Interviewer: The target is a DUF4468 domain-containing protein from Ekhidna, and the binder is a nanobody.

Target sequence: MKKAVLMICMIAYFGVVNAQEEITFSDEELTKYATVMVWAEKQKEVMTETYNGWINNDQTLEAARFVKIKSAGGDSLKLQKFEVTDEELVAFEQIQTSYDSMTSSFKEVYIGKIKGDIGAGLYNSLKKELKSNDEIKTRYQAIYEGLKNESATEEEEESEE

Starting binder: QVQLVESGGGLVQPGGSLRLSCVASGFRFLNFDLFDMGWFRQAPGKEREGLSRIESDDDGGTSYSDSVKGRFTISRDNAKNTVYLQMNSLKPEDTAVYYCARLRPLGLSPSDADYWGQGTQVTVSS

The two are predicted to dock like this:
């Protein structure tokens, strides 16, 4: 079952050679995948900063109070025990609605990049092999870190101002 | 400060079970649902090793190292900011300090983690 890609390749060339070819990927293919994943990591950092900004700038809720209300997980008994007011709950829900909208928008763009920049077939094959193939993991991680270091260098130059 | 807190460790006999929990708290984890999480362990004199990964996306994809596949199950509860590790059929070689971590996309090496828990001791001994 984990050799489905190999079996597909073997089926396409069946009747010529019985040798099993190891799954591999070019540096270009790994780079397509890594580029999207580095972008996704950066976006999660930006979303975290944005969310924390909304929490820290809210005029109704102190940040510690927000954290406490969130810890209730929507449990009405906990919210009552914490004495959450209607004003506080409205402020909390407005931030959570903005957060849900932001994360939904990210998911749409992310799926679009997977399909458009990587391609669904390559994405699925790489995702599977990266979980189980140490040689491919090592090559991928080197490319990923290289792309990440380029992004971090650019960000540091912008923020020095 | 430690923002990930593991619990549920202890002493157990071979063949036994334990359920570890990891509760994420604080501002770094208010958006817990966006991040992949994982479990690692470090036995005395050995390097920290990745055991299991659970993805943030809707599929809730999981992966396991060969050493624990079939015996350990990772799960999460995003409403409670908690990740779990159900450990069954425990062996003396599972003795280690167990850590949860927040993970960058893909990978289960220690270099893929950006926040670590404090650790909880698991000892498997007759």
């Amino acid at each position: 079952m984990k050799k489905a890609v190999l079996m597909i390749c073997m089926i396409a060339y069946f009747g010529v050679v019985n040798a099993q070819e190891e799954i591999t990927f070019s540096d270009e293919e790994l780079t397509k995948y890594a580029t999207v994943m580095v972008w996704a990591e950066k976006q999660k950092e930006v979303m975290t900063e944005t969310y924390n900004g909304w929490i820290n700038n809210d005029q109704t809720l102190e940040a510690a109070r927000f954290v406490k209300i969130k810890s209730a997980g929507g449990d009405s008994l906990k919210l009552q025990k914490f004495e959450v007011t209607d004003e506080e709950l409205v402020a909390f829900e407005q931030i959570q609605t903005s957060y849900d909208s932001m994360t939904s928008s990210f998911k749409e763009v992310y799926i679009g990049k997977i399909k458009g920049d990587i391609g669904a077939g390559l994405y699925n094959s790489l995702k599977k092999e990266l979980k189980s193939n140490d040689e491919i993991k090592t090559r991928y991680q080197a490319i990923y870190e290289g792309l990440k270091n380029e992004s971090a260098t650019e960000e540091e130059e912008e923020s020095e101002e | 400060q430690v923002q990930l807190v593991e619990s549920g460790g202890g002493l157990v006999q071979p063949g036994g079970s334990l359920r570890l929990s990891c509760v994420a708290s604080g501002f770094r984890f208010l958006n817990f649902d966006l991040f992949d999480m994982g479990w690692f362990r470090q036995a005395p004199g050995k390097e920290r090793e990745g055991l299991s990964r659970i993805e943030s996306d809707d599929d809730g994809g999981t992966s396991y190292s060969d050493s624990v596949k079939g015996r350990f199950t990772i799960s999460r509860d995003n409403a409670k900011n908690t990740v779990y590790l159900q450990m069954n059929s425990l062996k003396p070689e599972d003795t280690a300090v167990y850590y949860c971590a927040r993970l960058r996309p893909l990978g289960l090496s220690p270099s893929d983690a950006d926040y670590w828990g404090q650790g909880t001791q698991v000892t498997v001994s007759s």

What is the site like?

Designer: It is mostly helical, mixing hydrophobic and polar side chains with several lysines and glutamates. All structures and outcomes here are computed predictions, untested by experiment. Numbering runs sequentially along each chain, not by an antibody scheme.

Interviewer: The first trial puts leucine in place of Phe27, a residue in the binder's CDR1 loop that rests against target Ile55 and Ala63. Is binding worse or better?

Designer: Neither; predicted binding is about the same, so phenylalanine stays. Leucine reaches the same partners, suggesting the aromatic ring is dispensable.

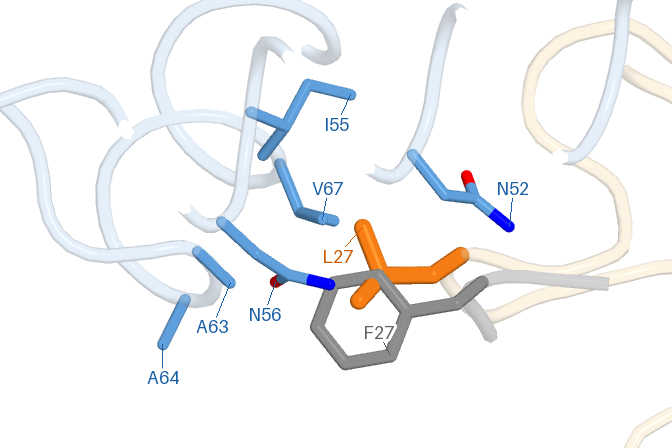
Leucine (orange) in place of Phe27 (gray), with target residues including Ile55 and Ala63 in blue. The close-ups each come from a single predicted structure, whose polar contacts are dashed; the text goes by what most predictions agree on, which may be fewer bonds.

Interviewer: Binder Asn31 hydrogen-bonds to target Thr48 and touches Tyr51 and Tyr99. Does valine in its place damage the interface?

Designer: Yes, binding is expected to suffer. The variant cannot be placed confidently on the target. Valine's side chain cannot hydrogen-bond, which may explain the loss.

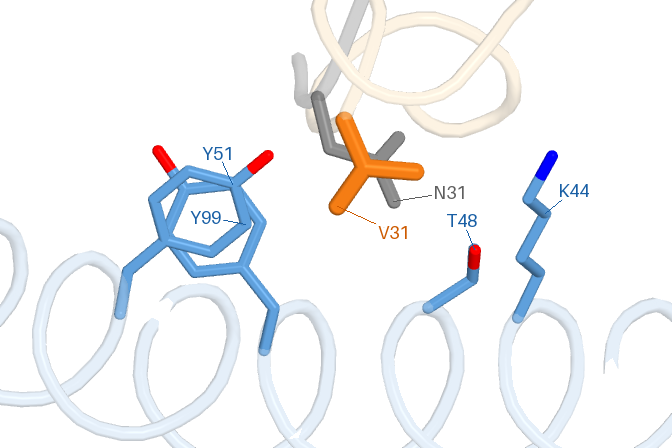
Valine in place of Asn31, with target Thr48, Tyr51 and Tyr99.

Interviewer: In CDR3, Ser109 only grazes target Gln141. How does leucine in its place compare with the best design so far?

Designer: It matches it closely in predicted affinity and is not kept. Leucine merely brushes target Lys137, apparently burying little surface, while binder Phe35 loses its contact with target Lys44.

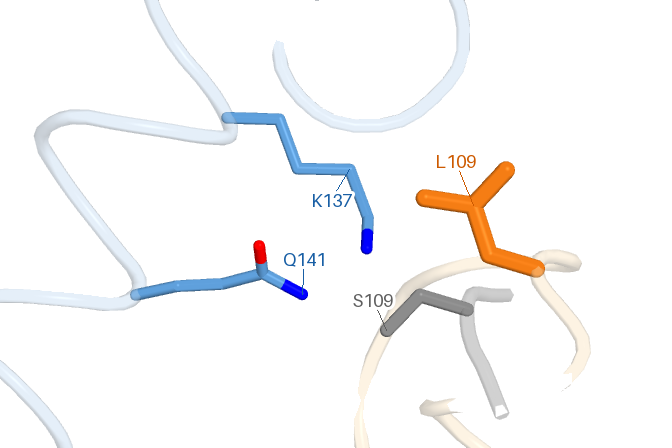
Leucine in place of Ser109, with target Lys137 and Gln141.

Interviewer: Is serine in place of Leu106, which lies against target Tyr33 and Tyr140, likely to hurt the interaction?

Designer: No, it is predicted to help, and the edit carries forward. Serine hydrogen-bonds to target Tyr33 and touches Met37. A small polar side chain may fit this spot more comfortably than a bulky hydrophobic one.

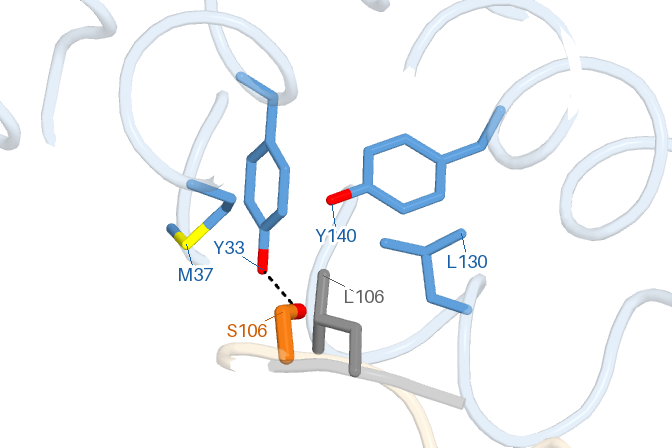
Serine in place of Leu106, with target Tyr33, Met37 and Tyr140.

Interviewer: Back in CDR1, Phe35 leans on target Lys44. Is aspartate in its place an upgrade?

Designer: No, a large predicted downgrade, with no reliable bound arrangement. An acid beside a lysine sounds attractive, but the ring probably covers the lysine's hydrocarbon stem or supports the loop in a way aspartate cannot.

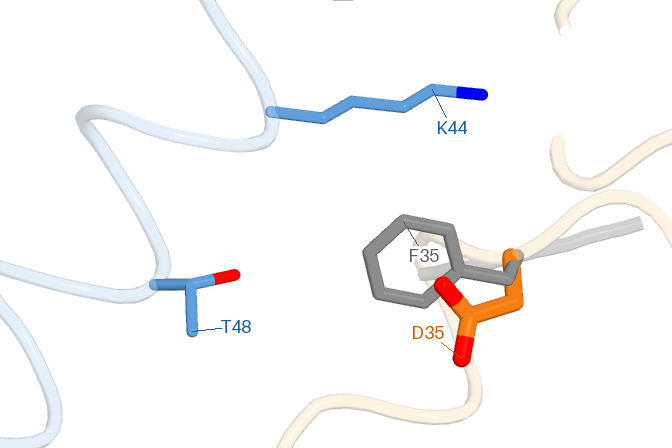
Aspartate in place of Phe35, with target Lys44 and Thr48.

Interviewer: Binder Asp36 scarcely reaches that same lysine. With glutamate in its place, would the binder hold on more firmly?

Designer: No, far less firmly in the prediction. Glutamate also just skims Lys44, while binder Leu34 shifts its packing from that lysine to target Tyr99 and Thr103. The extra length may disturb the loop, though the contacts hardly explain so large a loss.

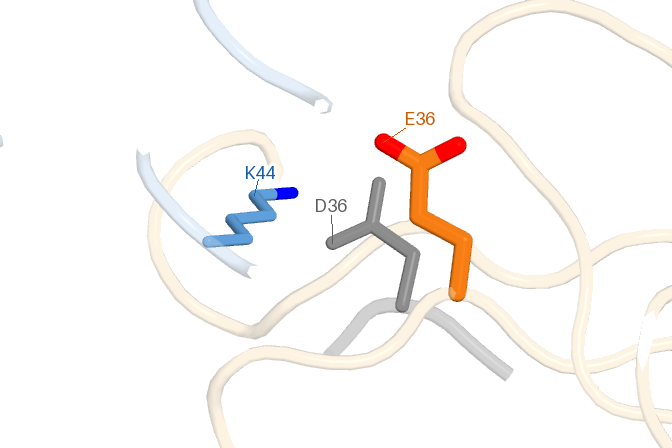
Glutamate in place of Asp36, with target Lys44.

Interviewer: Binder Leu30 now touches target Val67 and Lys70, and its backbone hydrogen-bonds to that lysine. Is binding worse or better with serine in its place?

Designer: Far worse, as modelled, and the binder's placement becomes uncertain. Serine is probably too small and polar to cover this hydrophobic surface.

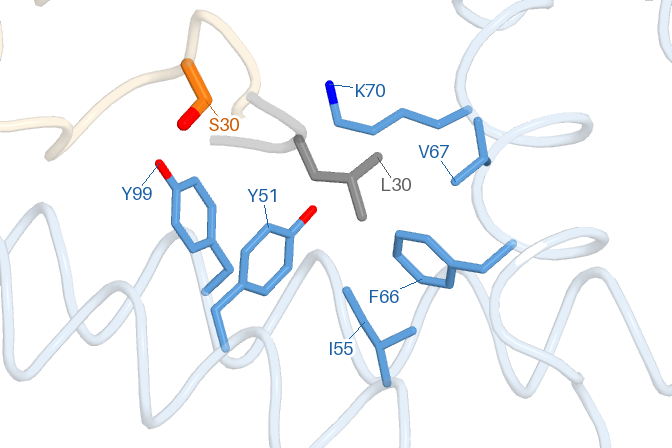
Serine in place of Leu30, overlaid on the earlier design's pose, with target Tyr51, Val67 and Lys70.

Interviewer: This trial pairs alanine in place of Phe27 with tyrosine in place of Ser111. The phenylalanine currently contacts target Asn52 and Ala63, and the serine grazes Gln141. Does the pair damage the interface?

Designer: No, it is expected to benefit binding, and both edits carry forward. Alanine only brushes target Asn52, while tyrosine settles against Gln141. The gain could come from that added contact, from less bulk in CDR1, or both; the trial cannot separate them.

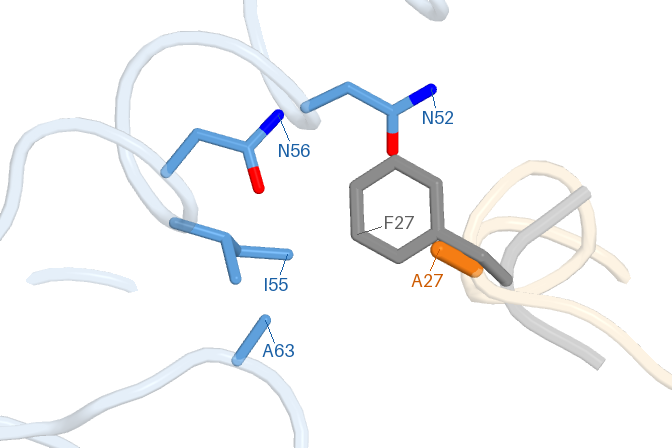
Alanine in place of Phe27, with target Asn52, Ile55 and Ala63.

Interviewer: In CDR2, Glu55 forms a salt bridge with target Lys127. How does methionine in its place compare with the best design so far?

Designer: It falls far short in predicted affinity. Methionine hardly meets the lysine. It has similar reach but no charge, so the salt bridge is probably what matters.

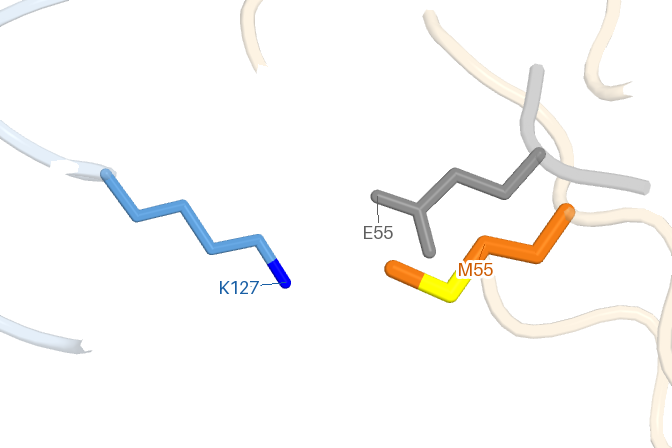
Methionine in place of Glu55, with target Lys127.

Interviewer: Is threonine in place of Asn31 likely to hurt? The asparagine still hydrogen-bonds to target Thr48 and touches Tyr51 and Tyr99.

Designer: No, it is predicted to help, and it is kept. Threonine preserves those contacts. It is shaped much like valine, so its hydroxyl probably explains their different outcomes. Its advantage over asparagine is less clear. Binder Leu34 gains contact with target Thr103, but binder Pro105 leaves target Ala40, and binder Ser106 loses target Tyr33, hydrogen bond included.

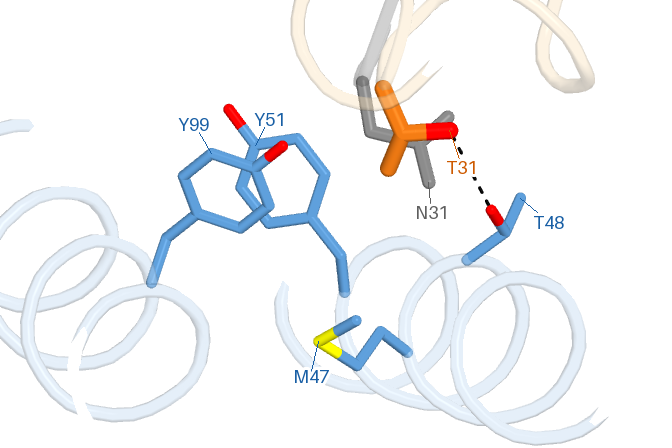
Threonine in place of Asn31, with target Thr48, Tyr51 and Tyr99.

Interviewer: In CDR3, Gly107 makes only glancing contact with target Leu130. Is methionine in its place an upgrade?

Designer: No, more of a predicted sidegrade, so glycine stays. Methionine lies against target Leu130, Lys137, Tyr140 and Gln141, and binder Tyr111 regains a contact with Gln141. The cost of ordering a flexible side chain may cancel the benefit of the added packing.

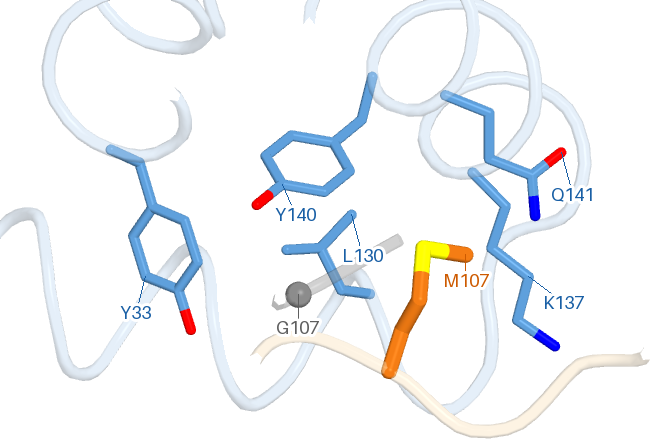
Methionine in place of Gly107, with target Leu130, Lys137, Tyr140 and Gln141.

Interviewer: Take valine in place of Leu34 together with asparagine in place of Phe35. Both old residues touch target Lys44; the leucine also hydrogen-bonds to it through the backbone and contacts Met47 and Thr103. Would the binder hold on more firmly?

Designer: No, less firmly, as computed. Valine keeps the backbone bond but packs only against target Thr103, and asparagine finds no stable partner. Binder Asp36 gains a salt bridge to target Lys44, and binder Pro105 and Ser106 recover target Ala40 and Tyr33, but binder Asp58 loses its bridge to target Lys107. Reduced hydrophobic packing is a plausible cause, though neither edit can be blamed alone.

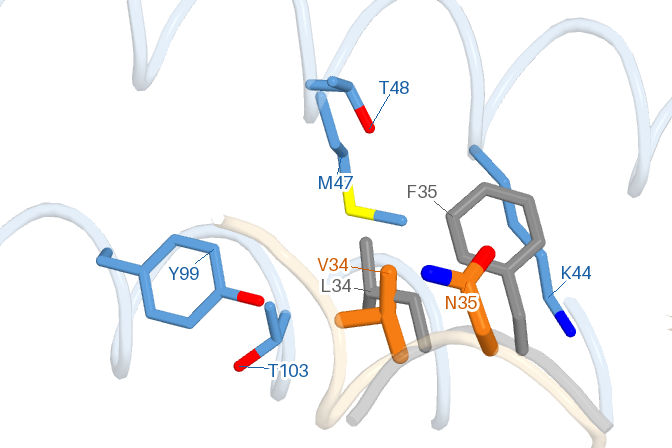
Valine in place of Leu34 and asparagine in place of Phe35, with target Lys44, Met47 and Thr103.

Interviewer: Binder Ser106 now just skims target Tyr140. Is binding worse or better with lysine in its place?

Designer: Worse, by prediction. Lysine reaches target Tyr33 and Met37 but brings its positive charge near Lys127, and binder Asp58 again loses its salt bridge. Repulsion and bulk may both contribute, since leucine also trails serine here.

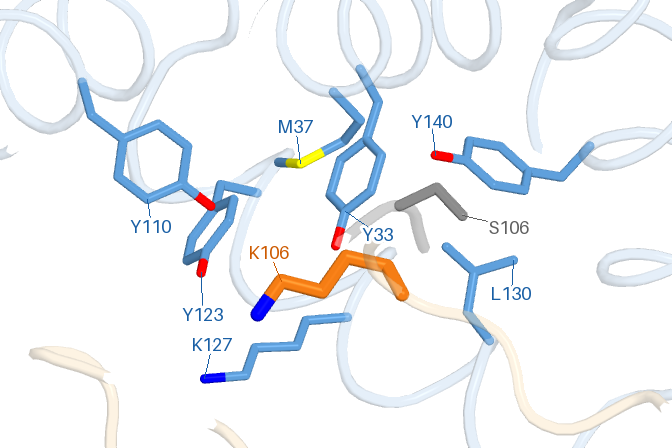
Lysine in place of Ser106, with target Tyr33, Met37, Lys127 and Tyr140.

Interviewer: Binder Arg104 forms a salt bridge with target Glu145 but sits near the like-charged Lys148. Does glutamine in its place damage the interface?

Designer: Yes, binding is expected to suffer. Glutamine makes no lasting contact with the target, so the lost attraction seems to outweigh any relief from repulsion.

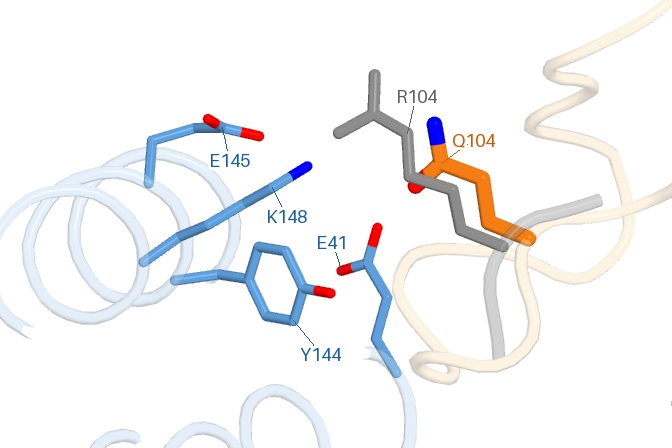
Glutamine in place of Arg104, with target Glu41, Glu145 and Lys148.

Interviewer: Binder Leu30 now rests on target Tyr51. How does isoleucine in its place compare with the best design so far?

Designer: It outperforms it in predicted affinity and is kept. Isoleucine touches target Ile55 as well as Tyr51, although binder Thr31 loses contact with that tyrosine. Given serine's result, the position seems to need a hydrophobic side chain, and isoleucine's branching may fit better.

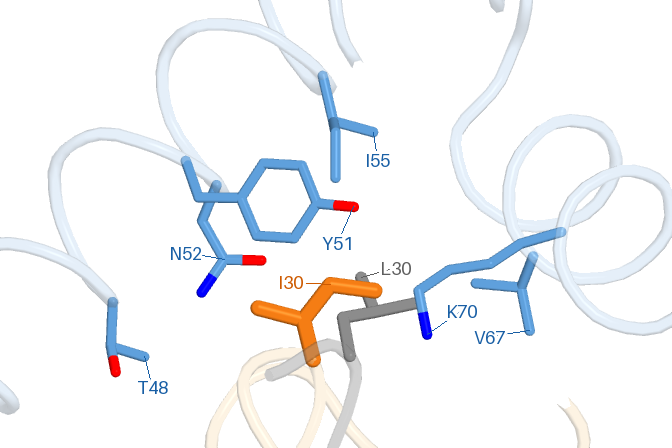
Isoleucine in place of Leu30, with target Tyr51 and Ile55.

Interviewer: Which design is best overall?

Designer: The one with alanine in place of Phe27, isoleucine in place of Leu30, threonine in place of Asn31, serine in place of Leu106 and tyrosine in place of Ser111. It is predicted to bind far better than the start, with a confidently modelled interface.

Final binder: QVQLVESGGGLVQPGGSLRLSCVASGARFITFDLFDMGWFRQAPGKEREGLSRIESDDDGGTSYSDSVKGRFTISRDNAKNTVYLQMNSLKPEDTAVYYCARLRPSGLSPYDADYWGQGTQVTVSS

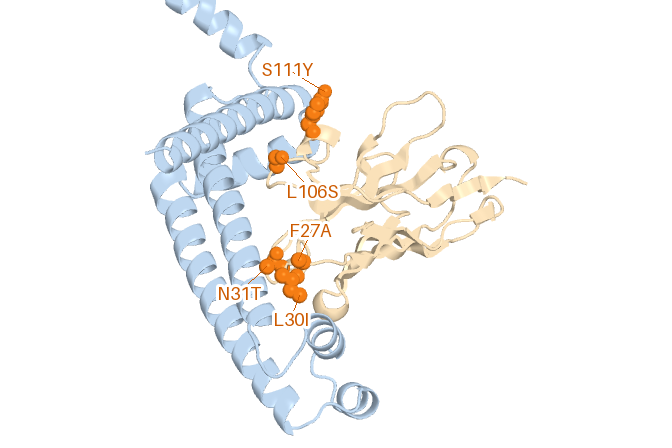
The final complex, with the target pale blue, the binder pale orange and side chains that differ from the start as orange spheres.

Interviewer: What does this target want from a binder?

Designer: In CDR1, the predictions favor hydrophobic packing around well-placed hydrogen bonds. Binder Ile30 covers target Tyr51 and Ile55, while binder Leu34 and Phe35 cover the area around target Lys44. Binder Thr31 and Asp33 hydrogen-bond to target Thr48 and Tyr99, respectively.

Elsewhere they favor complementary charges: binder Glu55 against target Lys127 and Lys131, and binder Arg104 against target Glu145. Binder Asp58 also pairs with target Lys107, though no trial varies it or Asp33. A small side chain suits binder position 106, and Ala27 and Tyr111 are supported only as a pair.

They argue against small polar residues at binder positions 30 and 35, losing the hydrogen bond at 31, lengthening Asp36, neutralizing Glu55 or Arg104, and putting lysine at 106. Extra hydrophobic bulk at 107 or 109 brings no predicted gain, even where it adds contacts.